Interviewer: The target is Oxidation resistance protein 1 from Otomorpha, possibly just one domain of it: MADHDCCTLVIIRDNHEQVFGAFCTAPLKISSLYYGTGQSFLYSFAPHLEVYKWTFTNSYFIKGSKEYLAFGGGGGHFGLWLCGDLNRGRSQKCETFNNDLLSFTEDFFIDAVEVWALV

The starting nanobody, numbered sequentially along its chain, is: QVQLQESGGGLVQPGGSLTLSCAASGYTYREAITGWFRQAPGKENEGVAAIMFRDGSTTYADSVKGRFTISRDNAKDTVYLRMNSLKPEDTAIYYCASLGYDSQDEPYTIYWGQGTQVTVSS

Modelled complex:
């Protein structure tokens, strides 16, 4: 625990072969409260490259449990939501990042997930 | 500093082939994703192909599936785009881009190359 105070990069390739994800300014953890900082962002990389940065509207960066992991919030929407088993996810426009849908559809199946921890 | 340099562009006849290279240097930590993007005159930039570093998985634009192949040579820190069956509509400046990390004082960010011209003349 004490040797891990780095950022986390999450990379997803979905069933439509799109690549997108989130950058978090904290190690991923189970927390019923939001955590992370405004240096967190959502991104799409393929087919369209876009970075969705903090809107300063709220501080709802990251939260999750064993049942899910979510990035960005507000208005009842998560910018990126991943089921705990990592089989599927959802993306909606959220207040934190004012993002477009990260996938072609709100709901998607996950083909691959990578999590990179930096120290 | 992270630097990306494309090479391999040129003039080719329809049906021909080219291989583009994107050589990377300066990463403190390996890039997570590298992709190829292209911009034709008067058109918006569009993604062509991407490869994820750790598991090697790839994705392609529908317009190039079956014709283009992205690959990576880890020993050379180089990503390739092999383009076969080229068509006039493939004419564009091709850019590589990566989601990578420079340990100076930046978190993950996007790095772009300067581009290489591909012209497919009819």
């Amino acid at each position: 625990m004490a040797d891990h105070d780095c950022c986390t990069l999450v990379i997803i390739r979905d069933n439509h072969e799109q690549v997108f994800g989130a950058f978090c300014t904290a190690p991923l953890k189970i927390s019923s409260l939001y955590y992370g900082t405004g240096q967190s962002f959502l991104y799409s990389f393929a087919p369209h490259l876009e970075v969705y940065k903090w809107t300063f509207t709220n501080s709802y960066f990251i939260k999750g449990s064993k049942e899910y992991l979510a990035f960005g919030g507000g208005g009842g929407h998560f910018g990126l939501w991943l089921c705990g088993d990592l089989n599927r996810g959802r993306s909606q426009k959220c207040e934190t990042f004012n993002n477009d849908l990260l996938s072609f559809t709100e709901d998607f199946f996950i083909d691959a997930v990578e999590v990179w921890a930096l120290v | 500093q992270v630097q990306l340099q494309e090479s391999g562009g040129g003039l080719v006849q329809p049906g021909g082939s080219l291989t583009l290279s994107c050589a990377a240097s300066g990463y403190t930590y390996r890039e997570a994703i590298t992709g190829w993007f292209r911009q034709a005159p008067g058109k918006e930039n569009e993604g062509v192909a991407a490869i994820m570093f750790r598991d090697g998985s790839t994705t392609y634009a529908d317009s190039v599936k079956g014709r283009f192949t992205i690959s990576r040579d880890n020993a050379k820190d180089t990503v390739y785009l092999r383009m076969n069956s080229l068509k006039p509509e493939d004419t564009a400046i091709y850019y590589c881009a990566s989601l990578g990390y420079d340990s100076q004082d930046e978190p993950y960010t996007i790095y772009w190359g300067q581009g290489t011209q591909v012209t497919v003349s009819s």

Designer: All structures and binding effects here are model predictions, not experimental findings.

Interviewer: What happens with G35H, in the binder's CDR1?

Designer: Gly35 only grazes the target's Phe45. With histidine there, predicted affinity falls sharply, and the model cannot place the binder with confidence. Glycine has no side chain, so a ring may need space that this spot lacks.

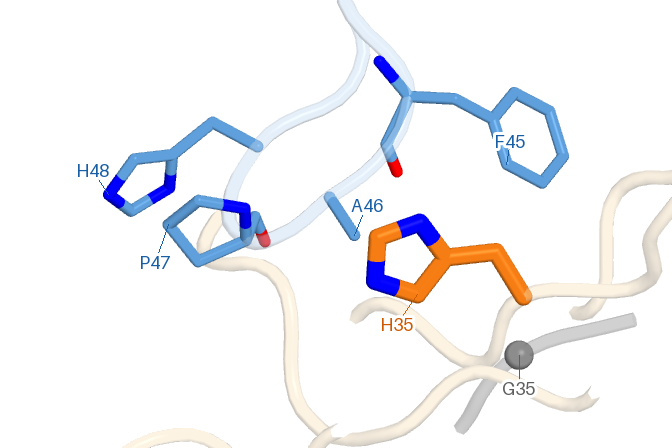
G35H beside target Phe45, Ala46, Pro47 and His48, with the old side chain gray, the new one orange and target residues blue. Only one of the repeated predictions is pictured each time, with dashes for its possible hydrogen bonds; some don't hold up in repeat predictions, and the text doesn't count them.

Interviewer: What about A50D, in CDR2?

Designer: The binder's Ala50 rests against target Phe45. The mutation is predicted to destabilize the complex severely, leaving no reliable binding pose. Aspartate probably pays heavily for giving up water beside an aromatic ring that cannot balance its charge.

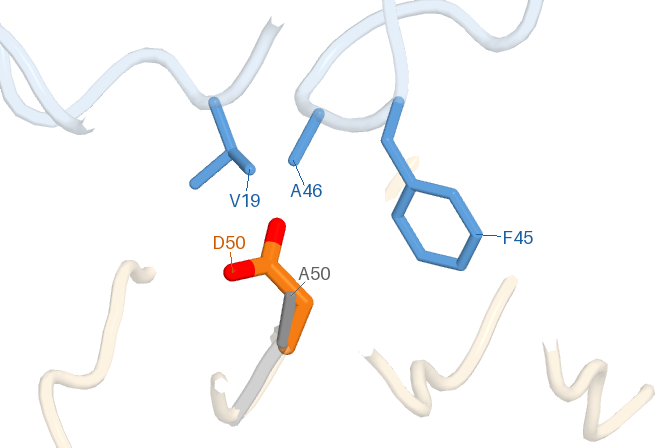
A50D overlaid on the starting pose, with target Val19, Phe45 and Ala46.

Interviewer: How does A32L fare?

Designer: Ala32, in CDR1, lies against the target's Trp116. Predicted affinity drops steeply, and no convincing complex forms. Leucine is chemically suited to a tryptophan neighbor, so its branched shape may be the difficulty, though there are no dependable contacts to confirm that.

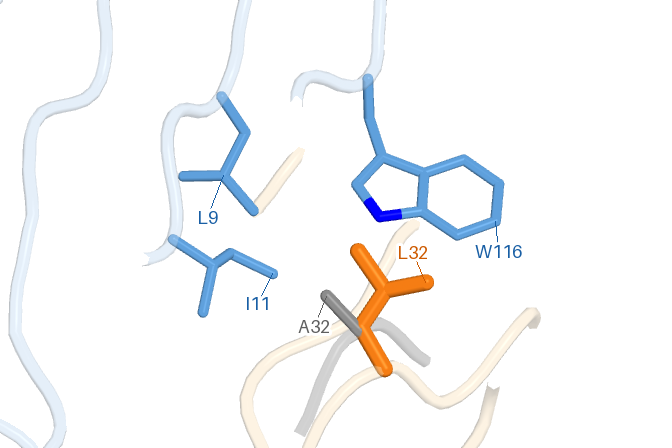
A32L near target Leu9, Ile11 and Trp116.

Interviewer: And G35D, at the glycine that brushes target Phe45?

Designer: It is predicted to destabilize the complex greatly, and the binder's placement becomes uncertain. Histidine and aspartate both add bulk and polarity, and either property could be unwelcome beside this hydrophobic surface.

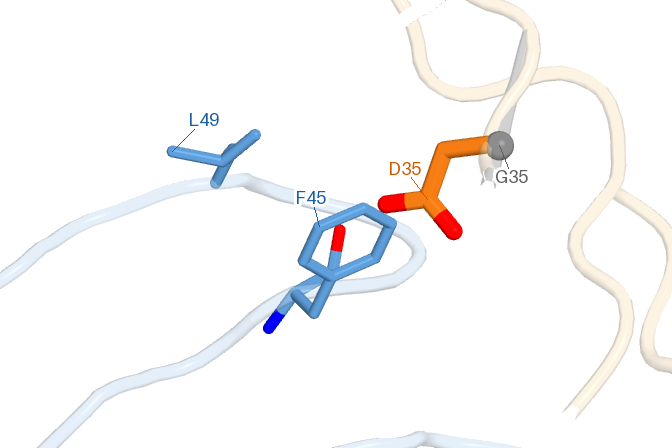
G35D superimposed on the starting pose, with target Phe45 and Leu49.

Interviewer: What does reversing a charge with D55R do?

Designer: Asp55, in CDR2, sits close to the target's Glu114, and both are negative. Predicted affinity is essentially unchanged, so the starting design remains the current lead. Arginine leans against Glu114 without forming a salt bridge, and binder Ile33 picks up target Tyr43. Removing the like charge is apparently not enough in itself.

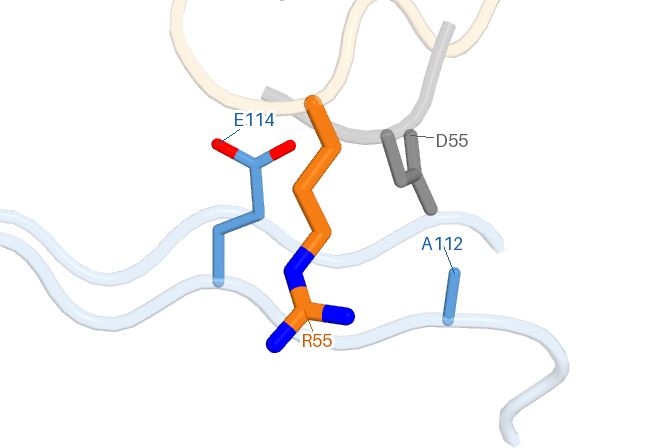
D55R next to target Ala112 and Glu114.

Interviewer: Where does I33F take the design?

Designer: Ile33, in CDR1, nestles against target Ile11 and Phe45. The variant suffers a large fall in predicted affinity and has no trustworthy pose. Phenylalanine is hydrophobic too, but its broad, rigid ring may not fit where an aliphatic chain does.

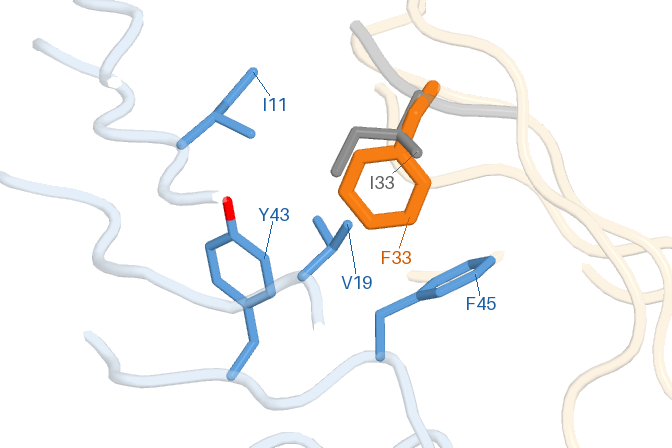
I33F among target Ile11, Val19, Tyr43 and Phe45.

Interviewer: How about G35D+R54Y+Y108H?

Designer: Gly35 skims target Phe45. Arg54, in CDR2, lies along target Glu114 and Trp116 and hydrogen-bonds to the backbone of Val115. Tyr108, in CDR3, covers target Leu9, Phe23 and Leu118. Together the mutations are predicted to destabilize the complex badly, with no credible docking. G35D does that alone, so the variant says little about the other two.

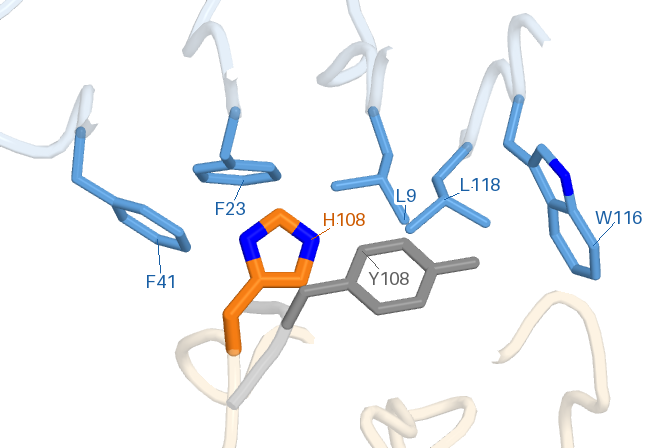
Y108H laid onto the starting pose, with target Leu9, Phe23, Phe41, Trp116 and Leu118.

Interviewer: What comes of I110V, in CDR3?

Designer: The binder's Ile110 touches target Phe45 and Leu49. Predicted affinity rises, and this variant becomes the current lead. Valine, shorter by one carbon, keeps Leu49 and lets go of Phe45. A lost contact does not explain a gain, but the trimming may ease crowding around Phe45.

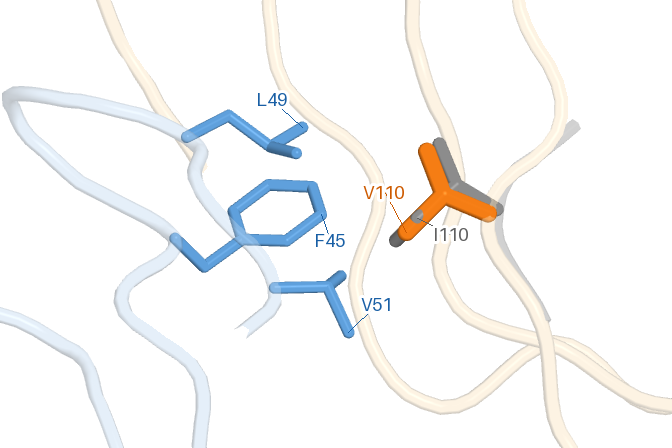
I110V alongside target Phe45, Leu49 and Val51.

Interviewer: With Val110 in place, what does I33S do?

Designer: It replaces the isoleucine that meets target Ile11 and Phe45. Predicted affinity plunges, and the model finds no dependable arrangement. Serine is small and polar, so it probably leaves those hydrophobic side chains poorly covered.

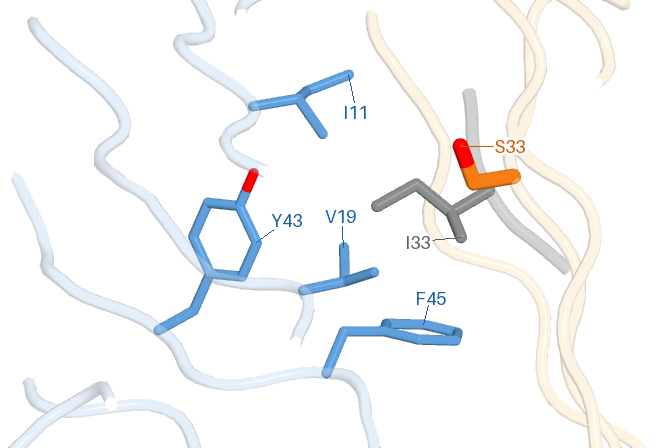
I33S overlaid on the current lead's pose, with target Ile11, Val19, Tyr43 and Phe45.

Interviewer: And A32P, at the alanine facing target Trp116?

Designer: That is predicted to destabilize the complex, though less drastically than leucine. Proline keeps Trp116 and adds target Leu9 and Ile11. Elsewhere, binder Ile33 reaches Val19, Met52 reaches Arg13, and Arg54 makes a backbone hydrogen bond to Glu114. These added contacts don't account for the loss. Proline restricts the backbone, which might sit awkwardly with its present neighbors.

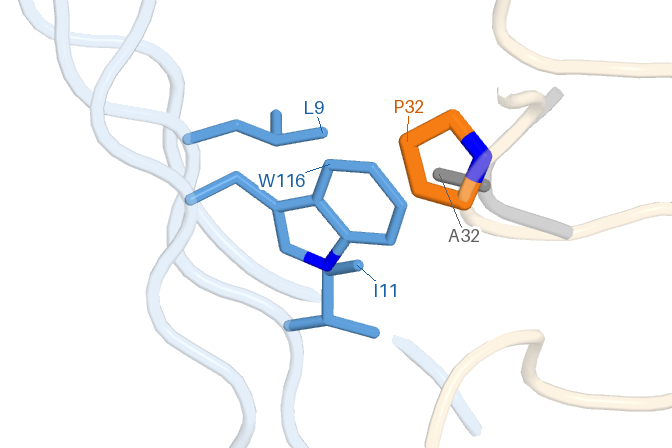
A32P beside target Leu9, Ile11 and Trp116.

Interviewer: What if that same Ala32 becomes aromatic, with A32F?

Designer: Alanine touches just Trp116 on the target. With phenylalanine, predicted affinity falls, and the current lead stands. The ring spans target Leu9, Trp116 and Leu118, so again wider contact brings no benefit. Since it does less harm than the smaller leucine, shape seems to matter more than size alone.

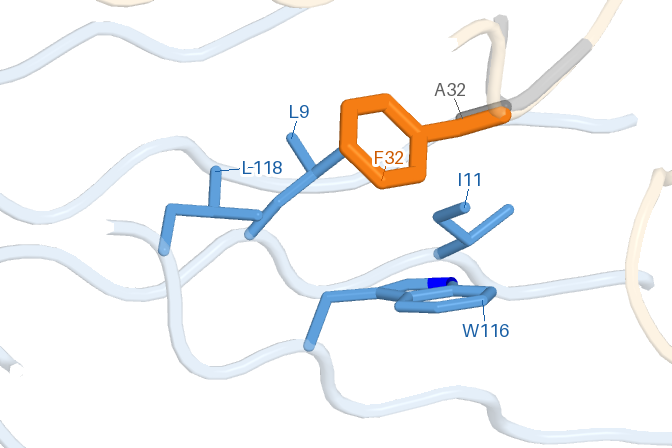
A32F with target Leu9, Ile11, Trp116 and Leu118.

Interviewer: How does I33T compare with the current lead?

Designer: Ile33 is still lodged against target Ile11 and Phe45. Threonine is predicted to destabilize the complex profoundly, and the pose is unresolved. It retains isoleucine's branching near the backbone but is shorter and carries a hydroxyl. Taken with serine and phenylalanine, this suggests a need for a medium-sized aliphatic chain.

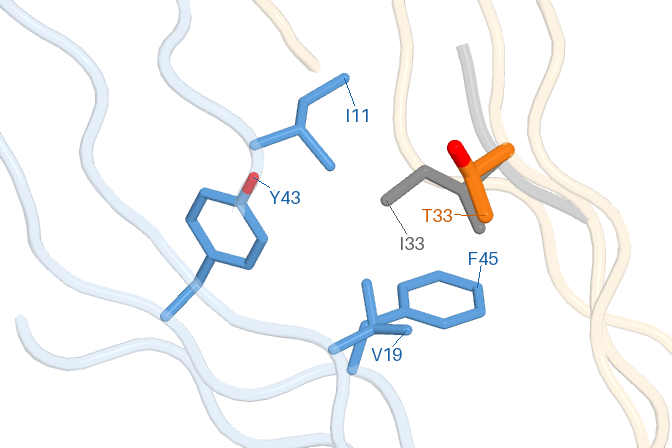
I33T superimposed on the current lead's pose, with target Ile11, Val19, Tyr43 and Phe45.

Interviewer: What is the effect of R54V?

Designer: In the current lead, the binder's Arg54 stretches across target Glu114 and Trp116. Predicted affinity falls a long way, with no clear binding mode left. Valine probably lacks the reach for that surface, and it also removes a positive charge near the glutamate.

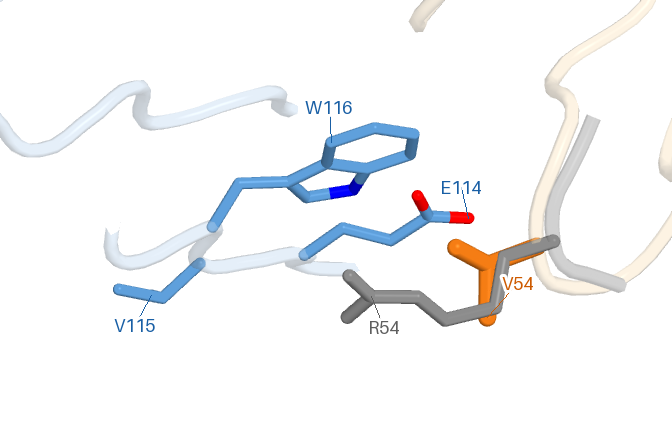
R54V near target Glu114, Val115 and Trp116.

Interviewer: What about M52R, also in CDR2?

Designer: Met52 contacts target Ile11 and Glu114. The mutation is predicted to destabilize the complex strongly. The new arginine ends up close to the target's Arg13, so repulsion is a likely cause, along with the loss of methionine's nonpolar fit against Ile11.

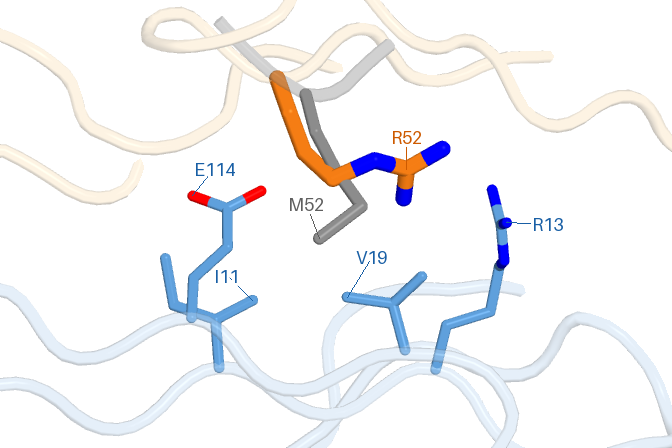
M52R among target Ile11, Arg13, Val19 and Glu114.

Interviewer: What does A32P+I33L+Y108A give?

Designer: Beforehand, Ala32 meets target Trp116, Ile33 meets Ile11 and Phe45, and Tyr108 meets Leu9 and Phe23. The combination is predicted to stabilize the complex and becomes the current lead.

Pro32 now touches Leu9 as well as Trp116, Leu33 adds Val19 to the isoleucine's partners, and Ala108 keeps only Phe23. In CDR2, Met52 gains target Ala112, and Arg54 and Asp55 form backbone hydrogen bonds to Glu114, while Arg54 leaves Trp116. Proline alone is unfavorable, so context matters: perhaps shrinking residue 108 frees Leu9 for it. No single mutation can take the credit.

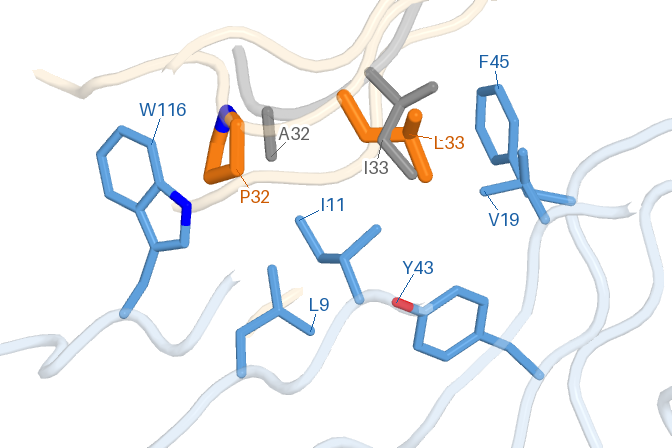
I33L and A32P with target Leu9, Ile11, Val19, Tyr43, Phe45 and Trp116.

Interviewer: On that background, what does P107A do?

Designer: Pro107, in CDR3, sits against target Phe23 and Gln39. Predicted affinity holds about level, and the current lead keeps its proline. Alanine scarcely reaches Phe23, but binder Arg54 regains Trp116, and Tyr101 picks up target Cys7 and Val119. Those shifts may offset the loss, or the proline's contacts may contribute little.

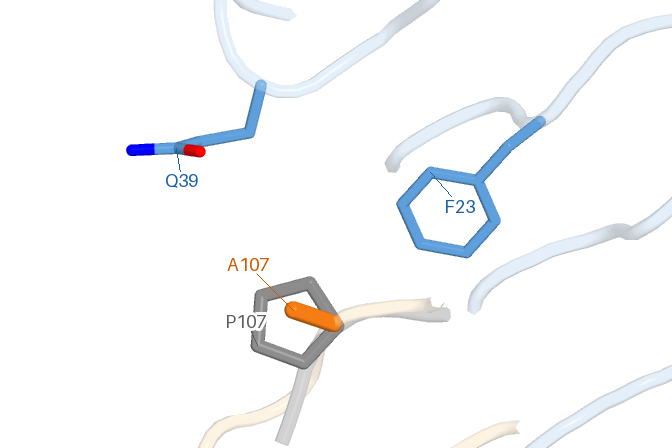
P107A beside target Phe23 and Gln39.

Interviewer: And L99Y, in the same loop?

Designer: The binder's Leu99 fits among target Leu9, Tyr43 and Phe45. Tyrosine brings a steep fall in predicted affinity, and the model no longer settles on a pose. Its longer ring and hydroxyl probably overfill a site already lined with aromatics.

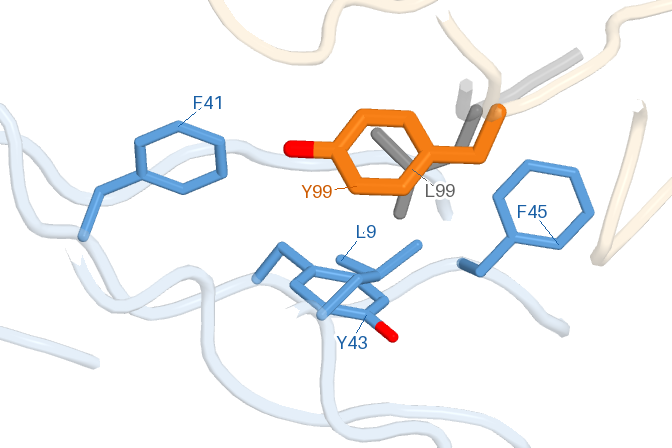
L99Y among target Leu9, Phe41, Tyr43 and Phe45.

Interviewer: What happens with D55S?

Designer: Asp55 has a backbone hydrogen bond to target Glu114, but still holds a negative charge near it. Serine is predicted to stabilize the complex, making this variant the current lead. It keeps the backbone bond and adds another hydrogen bond to Glu114. Arginine also removed the like charge, without benefit in the starting design, so the gain plausibly depends on a small donor being well placed.

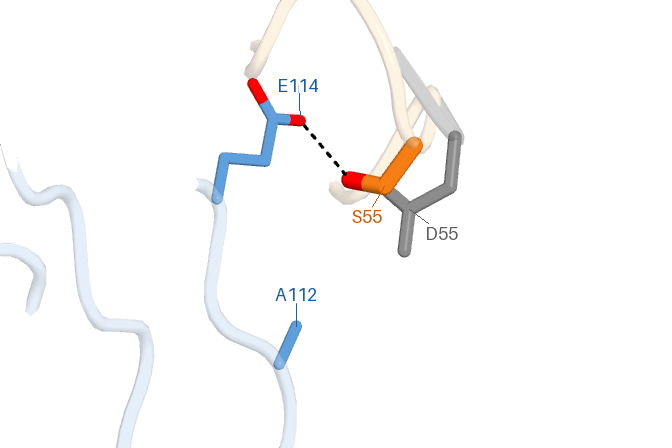
D55S next to target Ala112 and Glu114.

Interviewer: Which design is best overall?

Designer: The one carrying A32P+I33L+D55S+Y108A+I110V. Its predicted affinity is far above the starting design's, and its interface is modelled with confidence.

Its sequence is: QVQLQESGGGLVQPGGSLTLSCAASGYTYREPLTGWFRQAPGKENEGVAAIMFRSGSTTYADSVKGRFTISRDNAKDTVYLRMNSLKPEDTAIYYCASLGYDSQDEPATVYWGQGTQVTVSS

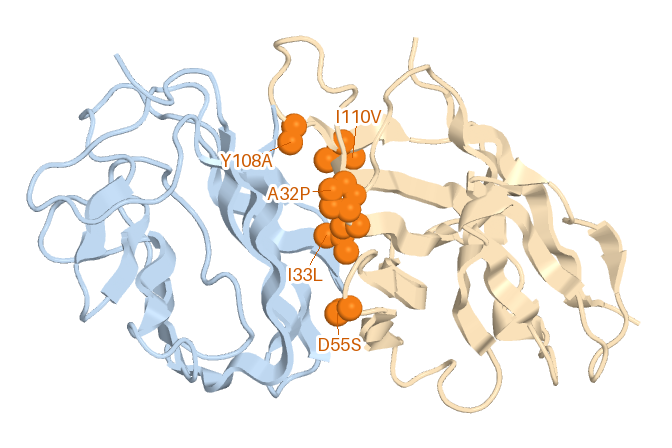
The whole final complex, with the target pale blue, the binder pale orange and side chains that differ from the start shown as orange spheres.

Interviewer: So what does this target want from a binder?

Designer: The predictions favor closely fitted nonpolar side chains over the target's strands. Target Phe45 is central, surrounded by binder Leu33, Phe37, Ala50 and Leu99. Positions 33 and 99 suit medium aliphatic residues, while 35 does best as glycine and 50 as alanine. Val110, with Phe37 and Trp112, covers target Leu49. Binder Pro32 and Phe53 meet Trp116, though proline is favored only in the company of Leu33 and Ala108.

Around target Glu114, the predictions favor neutral methionine at 52, long arginine at 54 and a small hydrogen-bond donor at 55. Binder Thr59 and Lys65 hold target Glu17 through a hydrogen bond and a salt bridge, and Gly47 pairs with the backbone of target Pro47, although no variant tests these. Binder position 107 appears more forgiving.

They disfavor charged or polar groups beside Phe45, aromatic rings at 33 or 99, leucine or phenylalanine at 32, a short valine at 54, and positive charge at 52 near target Arg13. On this surface, fit appears to count for more than added contact.